The target is the XRE-family HTH domain of a DNA-binding transcriptional regulator from Promicromonospora thailandica: MGMEQQTVGGETVTLAEYVDLKRRRRSLTWEQLATVVGVRYETLVEWRKENWGPIRLKQAVVLAKALDMDPRRFFEDAA

The starting design is a 70-residue minibinder: MSKREAMIALLKRYIAQSIEDLEETKREMAATSDSRELRELQIIYDLLVIVHRYLIKQKEEEEEELAKEQ

In silico complex, binder last:
């Protein structure tokens, strides 16, 4: 499943950018999200650098719940 | 292996993972006596079902397209 660009407000954003927007909207730190998902902060940093590619399915669901976003977005193919 | 065949293989791996995650979540729910924890796990379970069904639908669509190419 490719992690492809998304559209927000008429602009194309990556999944990583979209997740950051949802995090900021909910006033959450990356450390708080790492705690919610149950991983080390450094692990979350690595996932962010890889456009969330290494995230496992259940972890993506937990993260999506915390951010009030559709978990299917982690598995959408832009092609 | 074509791009479509590679995508189908990836979807199969995600579907297998979703089955494992659903089973794990059911075990966690059965082990929990706290009603608040159970409600949170139910939400996670329901979201996992949504993702699981989505992955199956995507794989079926890719398989259908592959059959047209062959």
């Amino acid at each position: 499943m490719g992690m492809e660009q998304q559209t927000v407000g008429g602009e194309t954003v990556t999944l990583a950018e979209y997740v950051d927007l949802k995090r900021r909207r909910r006033s959450l730190t990356w450390e708080q999200l790492a705690t919610v998902v149950g991983v080390r902060y450094e692990t979350l940093v690595e996932w962010r650098k890889e456009n969330w590619g290494p995230i496992r399915l259940k972890q993506a669901v937990v993260l999506a719940k915390a951010l009030d976003m559709d978990p299917r977005r982690f598995f959408e193919d832009a092609a | 292996m074509s791009k479509r065949e590679a995508m189908i293989a990836l979807l199969k791996r995600y579907i297998a993972q979703s089955i494992e995650d659903l089973e794990e979540t059911k075990r966690e729910m059965a082990a929990t006596s706290d009603s608040r924890e159970l409600r949170e796990l139910q939400i996670i379970y329901d979201l996992l079902v949504i993702v699981h069904r989505y992955l199956i639908k995507q794989k079926e669509e890719e398989e259908e397209e592959l059959a047209k190419e062959q």

The site is mostly helical. Target L57, V61, V62, P71 and F75 form a hydrophobic surface bordered by positively charged K58, K65 and R72. Binder helix 1 surrounds target K58 with D21, E24, T25 and E28. Helix 2 lays I44, L47, L48, V51, Y54 and L55 on the hydrophobic surface, while its E40 pairs with target K65.

All structures and binding changes described here are predictions of a computational model, not experimental observations. Each mutant is built from and compared with the reference, the best design so far, which is initially the starting design.

The first mutant carries E24→Y, E28→Y and I44→M, and is expected to be a much weaker binder. In the reference, both glutamates form salt bridges with target K58, and binder I44 rests on target V61, V62 and K65. Tyrosine removes the negative charges, and methionine replaces a branched side chain with a longer, flexible one. Either could be costly, but the mutant cannot be placed reliably on the target, so its contacts are unknown.

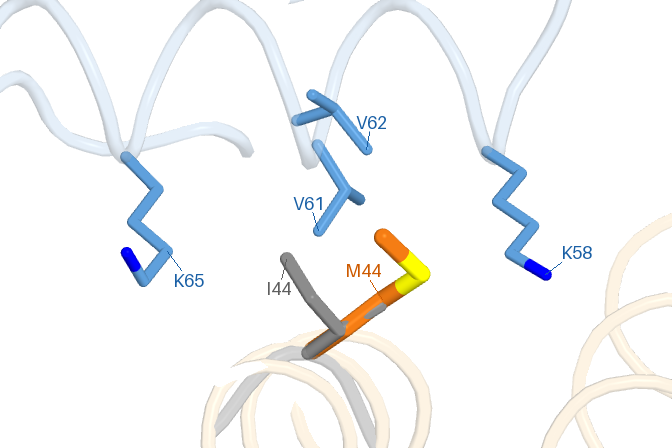
Binder I44→M is overlaid on the reference pose near target K58, V61, V62 and K65, with the old side chain gray, the new one orange and target residues blue. Each close-up shows one of several predicted models, with close polar atoms joined by dashes; the text counts only contacts that most of the models share.

Combining L10→R, Q17→F and L55→A is predicted to weaken binding greatly. On helix 1, L10 has no stable partner and Q17 touches target L57; on helix 2, L55 meets target F75. No dependable bound structure emerges for the mutant. Alanine may leave F75 poorly covered, though the new charge or aromatic ring could also be responsible.

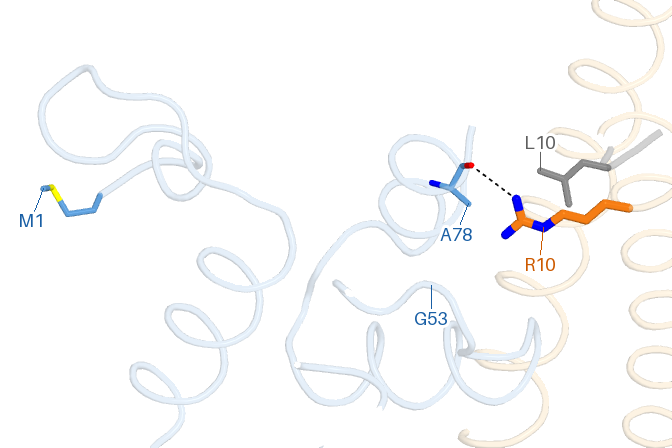
Binder L10→R is shown with target M1, G53 and A78.

With D21→L, E24→I and L48→R, the modelled interaction gets much weaker. Binder D21 normally hydrogen-bonds to the backbone of target K58, E24 pairs with that lysine's charge, and L48 lies against target K58 and V61. The new arrangement is uncertain, but the chemistry suggests a mismatch: hydrocarbons replace the lysine's polar partners, and a positive charge enters a hydrophobic contact beside it.

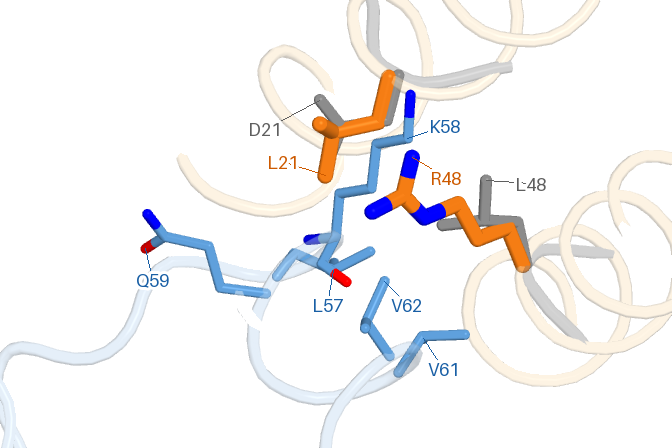
Binder L48→R and D21→L are overlaid on the reference pose near target L57, K58, Q59, V61 and V62.

The changes M7→I, L48→F and Y54→F are expected to hurt severely. In the reference, binder M7 grazes target D77, L48 meets target K58 and V61, and Y54 lies on target R72 and F75. All the replacements are hydrophobic, yet the mutant has no clear binding position. A rigid ring may fit poorly at position 48, although its effect cannot be separated from the others.

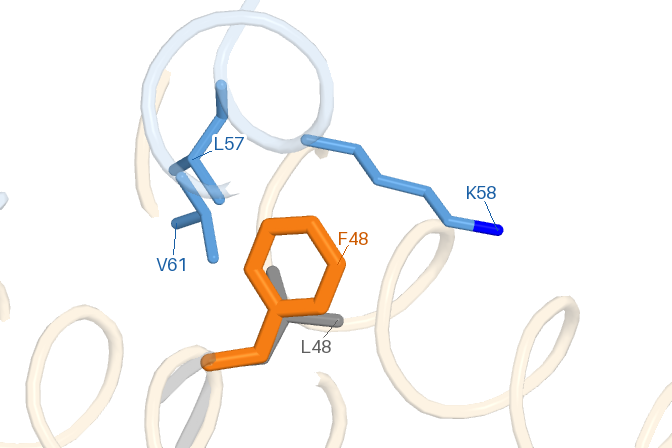
Binder L48→F is placed on the reference pose beside target L57, K58 and V61.

The pair L10→M and E28→L is predicted to weaken binding. Binder M10 reaches target A78, where leucine had no lasting contact, but L28 only brushes target K58 in place of a salt bridge. Binder T25 also loses its hydrogen bond to K58, and L48 its contact with that lysine. This broad loosening may outweigh the new contact, though it does not show that the salt bridge itself is essential.

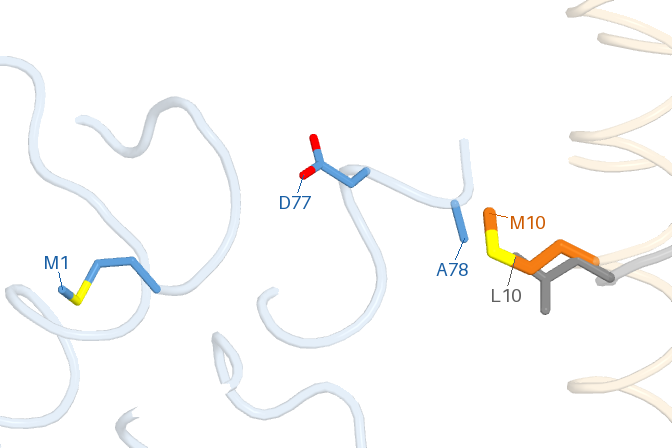
Binder L10→M appears with target M1, D77 and A78.

A mutant with S18→L, T25→Q and E28→Y, all on helix 1, is expected to be a far weaker binder. The original serine sits against target L57, while the threonine and glutamate make polar contacts with target K58. Every replacement is larger, so crowding is plausible, but there is no trustworthy structure against which to check it.

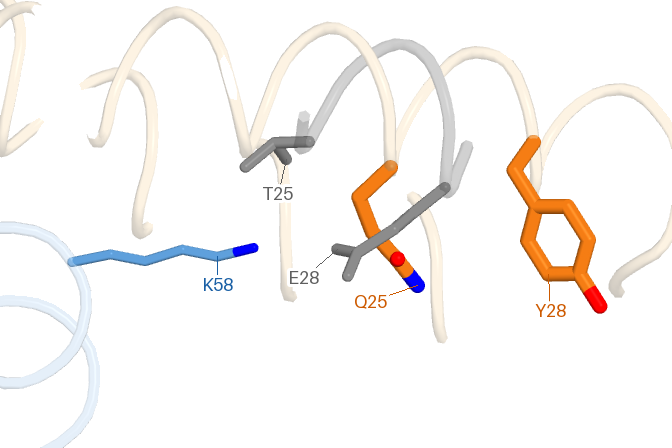
Binder T25→Q and E28→Y are overlaid on the reference pose around target K58.

Making L10→I, Y14→A and I44→F together is predicted to weaken binding sharply. Binder L10 has no regular contact in the reference, Y14 lies against target M1 and F75, and I44 meets target V61, V62 and K65. The mutant's placement is unresolved. Removing a ring from one helix while adding one to the other could upset how the pair sits on the target.

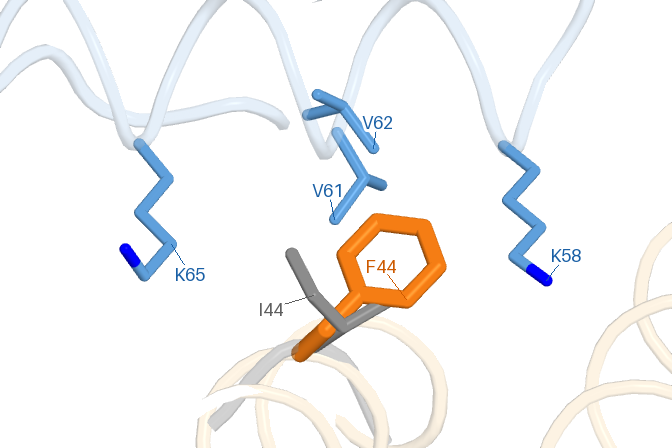
Binder I44→F is superimposed on the reference pose with target K58, V61, V62 and K65.

With Q17→D and I44→F, the modelled interaction gets far weaker. Aspartate puts a charge where glutamine touched the nonpolar target L57, and phenylalanine again replaces the isoleucine facing target V61, V62 and K65. The new contacts cannot be assigned. The recurring losses suggest a tight fit at binder position 44, although it is never changed alone.

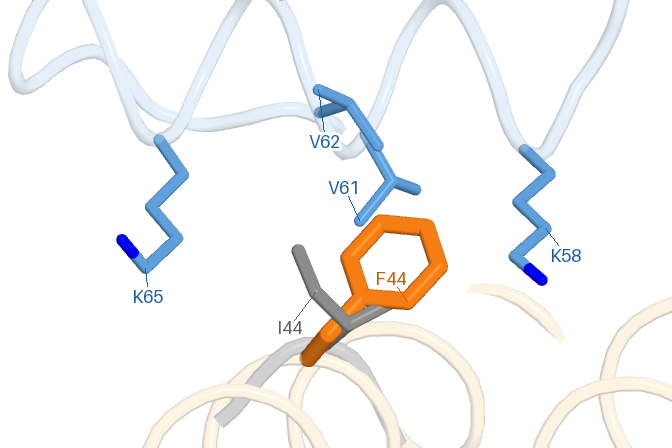
Binder I44→F from this mutant is drawn on the reference pose beside target K58, V61, V62 and K65.

The pair M7→K and R53→E is predicted to strengthen binding. Where methionine only skimmed target D77, binder K7 on helix 1 lies against target A78 and A79. Lysine's long chain and positive tip may suit this acidic end of the target. Position 53 on helix 2 has no stable target contact before or after, so any contribution is probably indirect. Neither change is isolated, and both pass into the new reference.

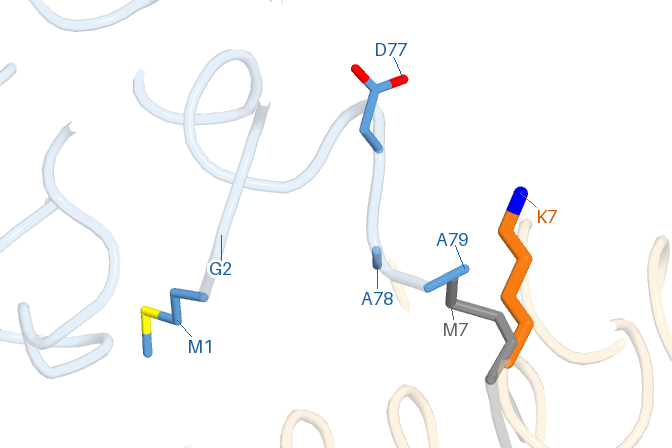
Binder M7→K is shown with target M1, G2, D77, A78 and A79.

Adding L10→F, L11→A and E28→R leaves predicted binding about the same. In the current reference, both leucines touch target A78. Binder F10 keeps that contact and adds target F75, while A11 loses contact. Binder R28 replaces a salt bridge with a like charge near target K58.

Elsewhere, binder Y14 gains a hydrogen bond to the backbone of target I55 and contacts with target R56 and L57. Binder K7, S18 and T25 lose their respective interactions with target A78, L57 and K58. Gains and losses may cancel, and the E28 salt bridge appears dispensable in this setting. The reference stays.

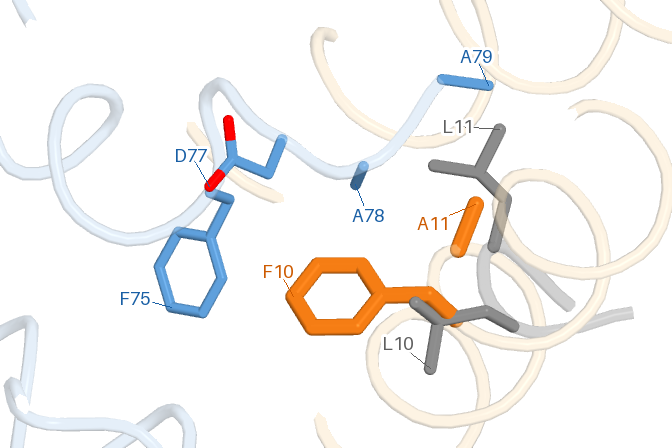
Binder L10→F and L11→A appear with target F75, D77, A78 and A79.

The changes Y14→F and L55→R are expected to hurt greatly. Binder Y14 rests on target F75 and A78 in the reference, and L55 also meets F75. The mutant has no convincing bound arrangement. Placing a charge against a hydrophobic patch seems a likelier cause than removing a hydroxyl, which would fit the earlier loss involving L55→A.

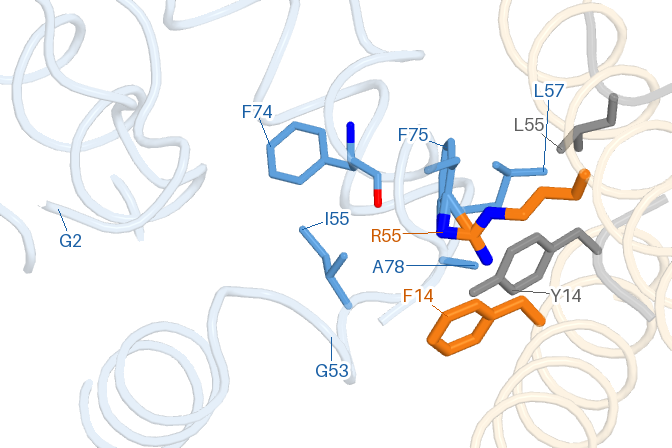
Binder Y14→F and L55→R are shown among target residues including I55, L57, F74, F75 and A78.

A mutant with Y14→L, E40→D and E62→N is expected to be a stronger binder. Binder L14 makes only light contact with target L57, F75 and A78, whereas tyrosine sat firmly on the latter two. On helix 2, the shorter D40 keeps the salt bridge to target K65, and N62 just reaches target A79, where glutamate had no partner.

Binder K7 also gains a hydrogen bond to the backbone of target A79, and binder Q58 settles against the same residue. A closer fit at this end may explain the gain, but no single change can be credited. This mutant becomes the reference.

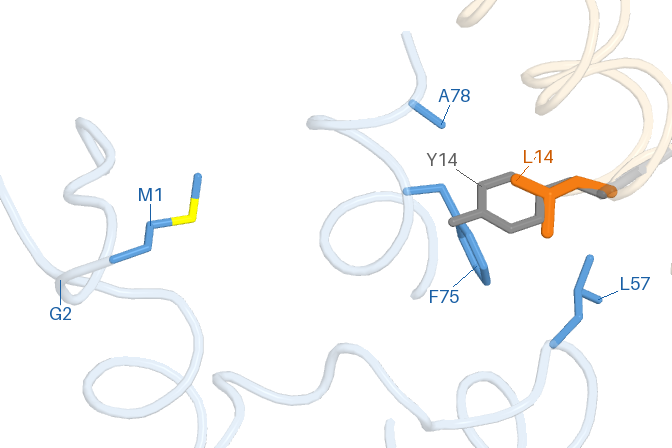
Binder Y14→L is drawn with target M1, G2, L57, F75 and A78.

With R13→A and I43→E, the modelled interaction is essentially unchanged. Position 13 on helix 1 has no stable target contact in either form. On helix 2, E43 keeps isoleucine's contact with target K65 and adds a salt bridge. The cost of taking water away from the charges may offset their attraction, and binder D40 already pairs with this lysine. Neither change is kept.

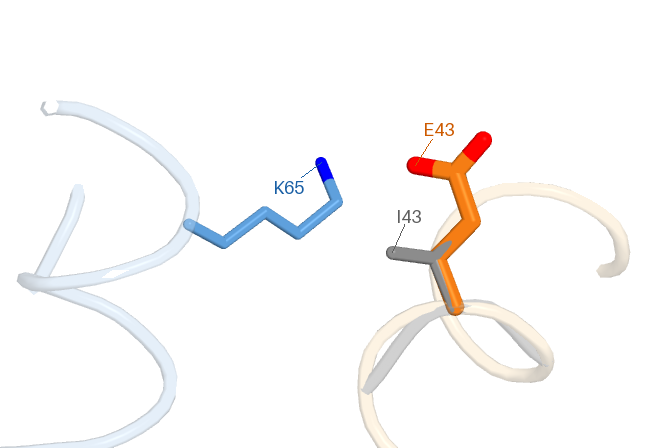
Binder I43→E is shown beside target K65.

Combining R13→A, I43→E and K57→E is predicted to make little difference to binding. Binder E43 again bridges to target K65, while binder positions 13 and 57 remain without steady partners. Binder L10 gains contact with target A79, but binder K7 loses its hydrogen bond there and Q58 its contact. These shifts apparently bring no net benefit, and the reference is retained.

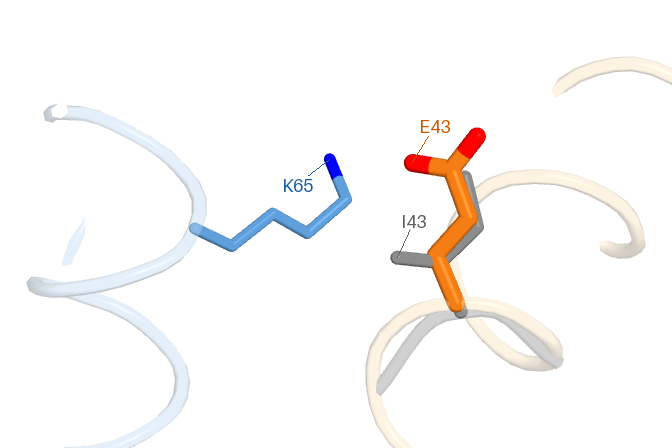
Binder I43→E from this mutant appears with target K65.

The pair D21→E and I50→A is expected to hurt. Binder E21 still touches target K58 but loses aspartate's hydrogen bond to the backbone, and binder E24 loses its salt bridge. On helix 2, A50 scarcely reaches target R72, which isoleucine lay against. Either change could matter: glutamate may be too long for the hydrogen bond despite having the same charge, and alanine too short to cover the arginine.

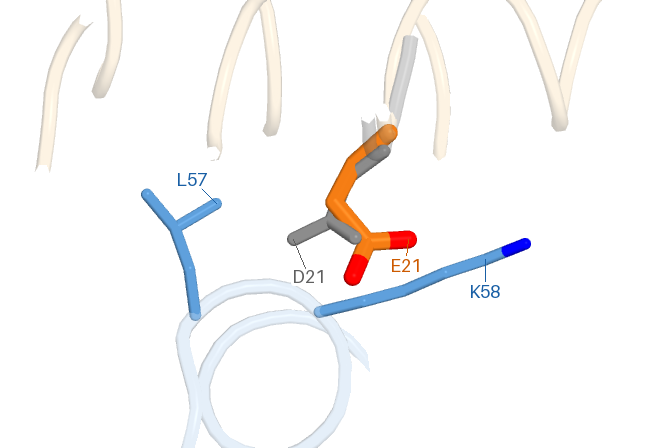
Binder D21→E is shown with target L57 and K58.

Making E20→I, Q58→A and K68→A is predicted to strengthen binding. Binder A58 on helix 2 touches target A79, as glutamine did. Binder positions 20 and 68 have no lasting target contact before or after. The contacts do not explain the gain, though alanine's preference for helices might contribute. All three changes enter the reference.

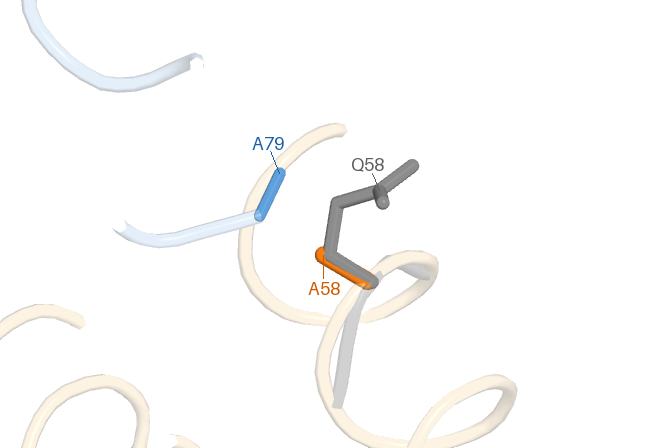
Binder Q58→A is drawn beside target A79.

The best design overall carries M7→K, Y14→L, E20→I, E40→D, R53→E, Q58→A, E62→N and K68→A. Its interface is modelled with confidence, and it is expected to be a much stronger binder than the starting design.

Its sequence is: MSKREAKIALLKRLIAQSIIDLEETKREMAATSDSRELRDLQIIYDLLVIVHEYLIKAKEENEEELAAEQ

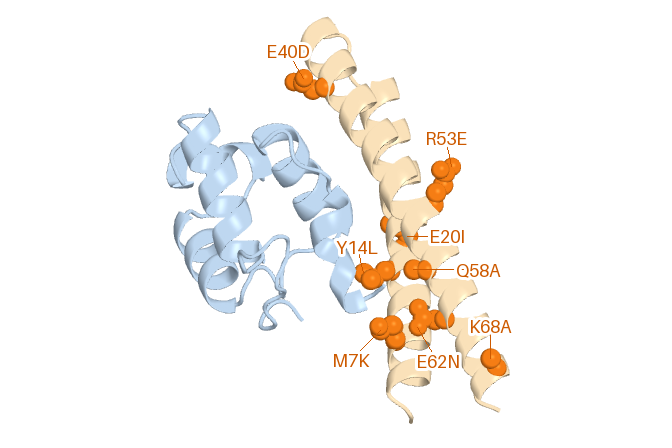
The whole final complex shows the target in pale blue and the binder in pale orange, with side chains that differ from the start as orange spheres.

For this target, the predictions favor a closely fitted hydrophobic face on binder helix 2. Its I44, L47, L48, V51, Y54 and L55 cover target L57, V61, V62, P71 and F75, with I50 against target R72 and L14 joining from helix 1. The target's lysines suit acidic and polar partners: binder D21, E24, T25 and E28 around K58, and an acid at binder position 40 for K65. At target A78 and A79, the favored design presents a lysine at position 7 and nonpolar L10, L11 and A58.

The predictions argue against rings at binder positions 44 and 48, methionine at 44, arginine at 48 or 55, alanine at 50 or 55, and replacing Q17 or D21. They also discourage removing several partners of target K58 at once, and show no gain from an extra acid beside target K65. Because every mutant combines changes, these preferences are inferences, firmest where the same pattern recurs.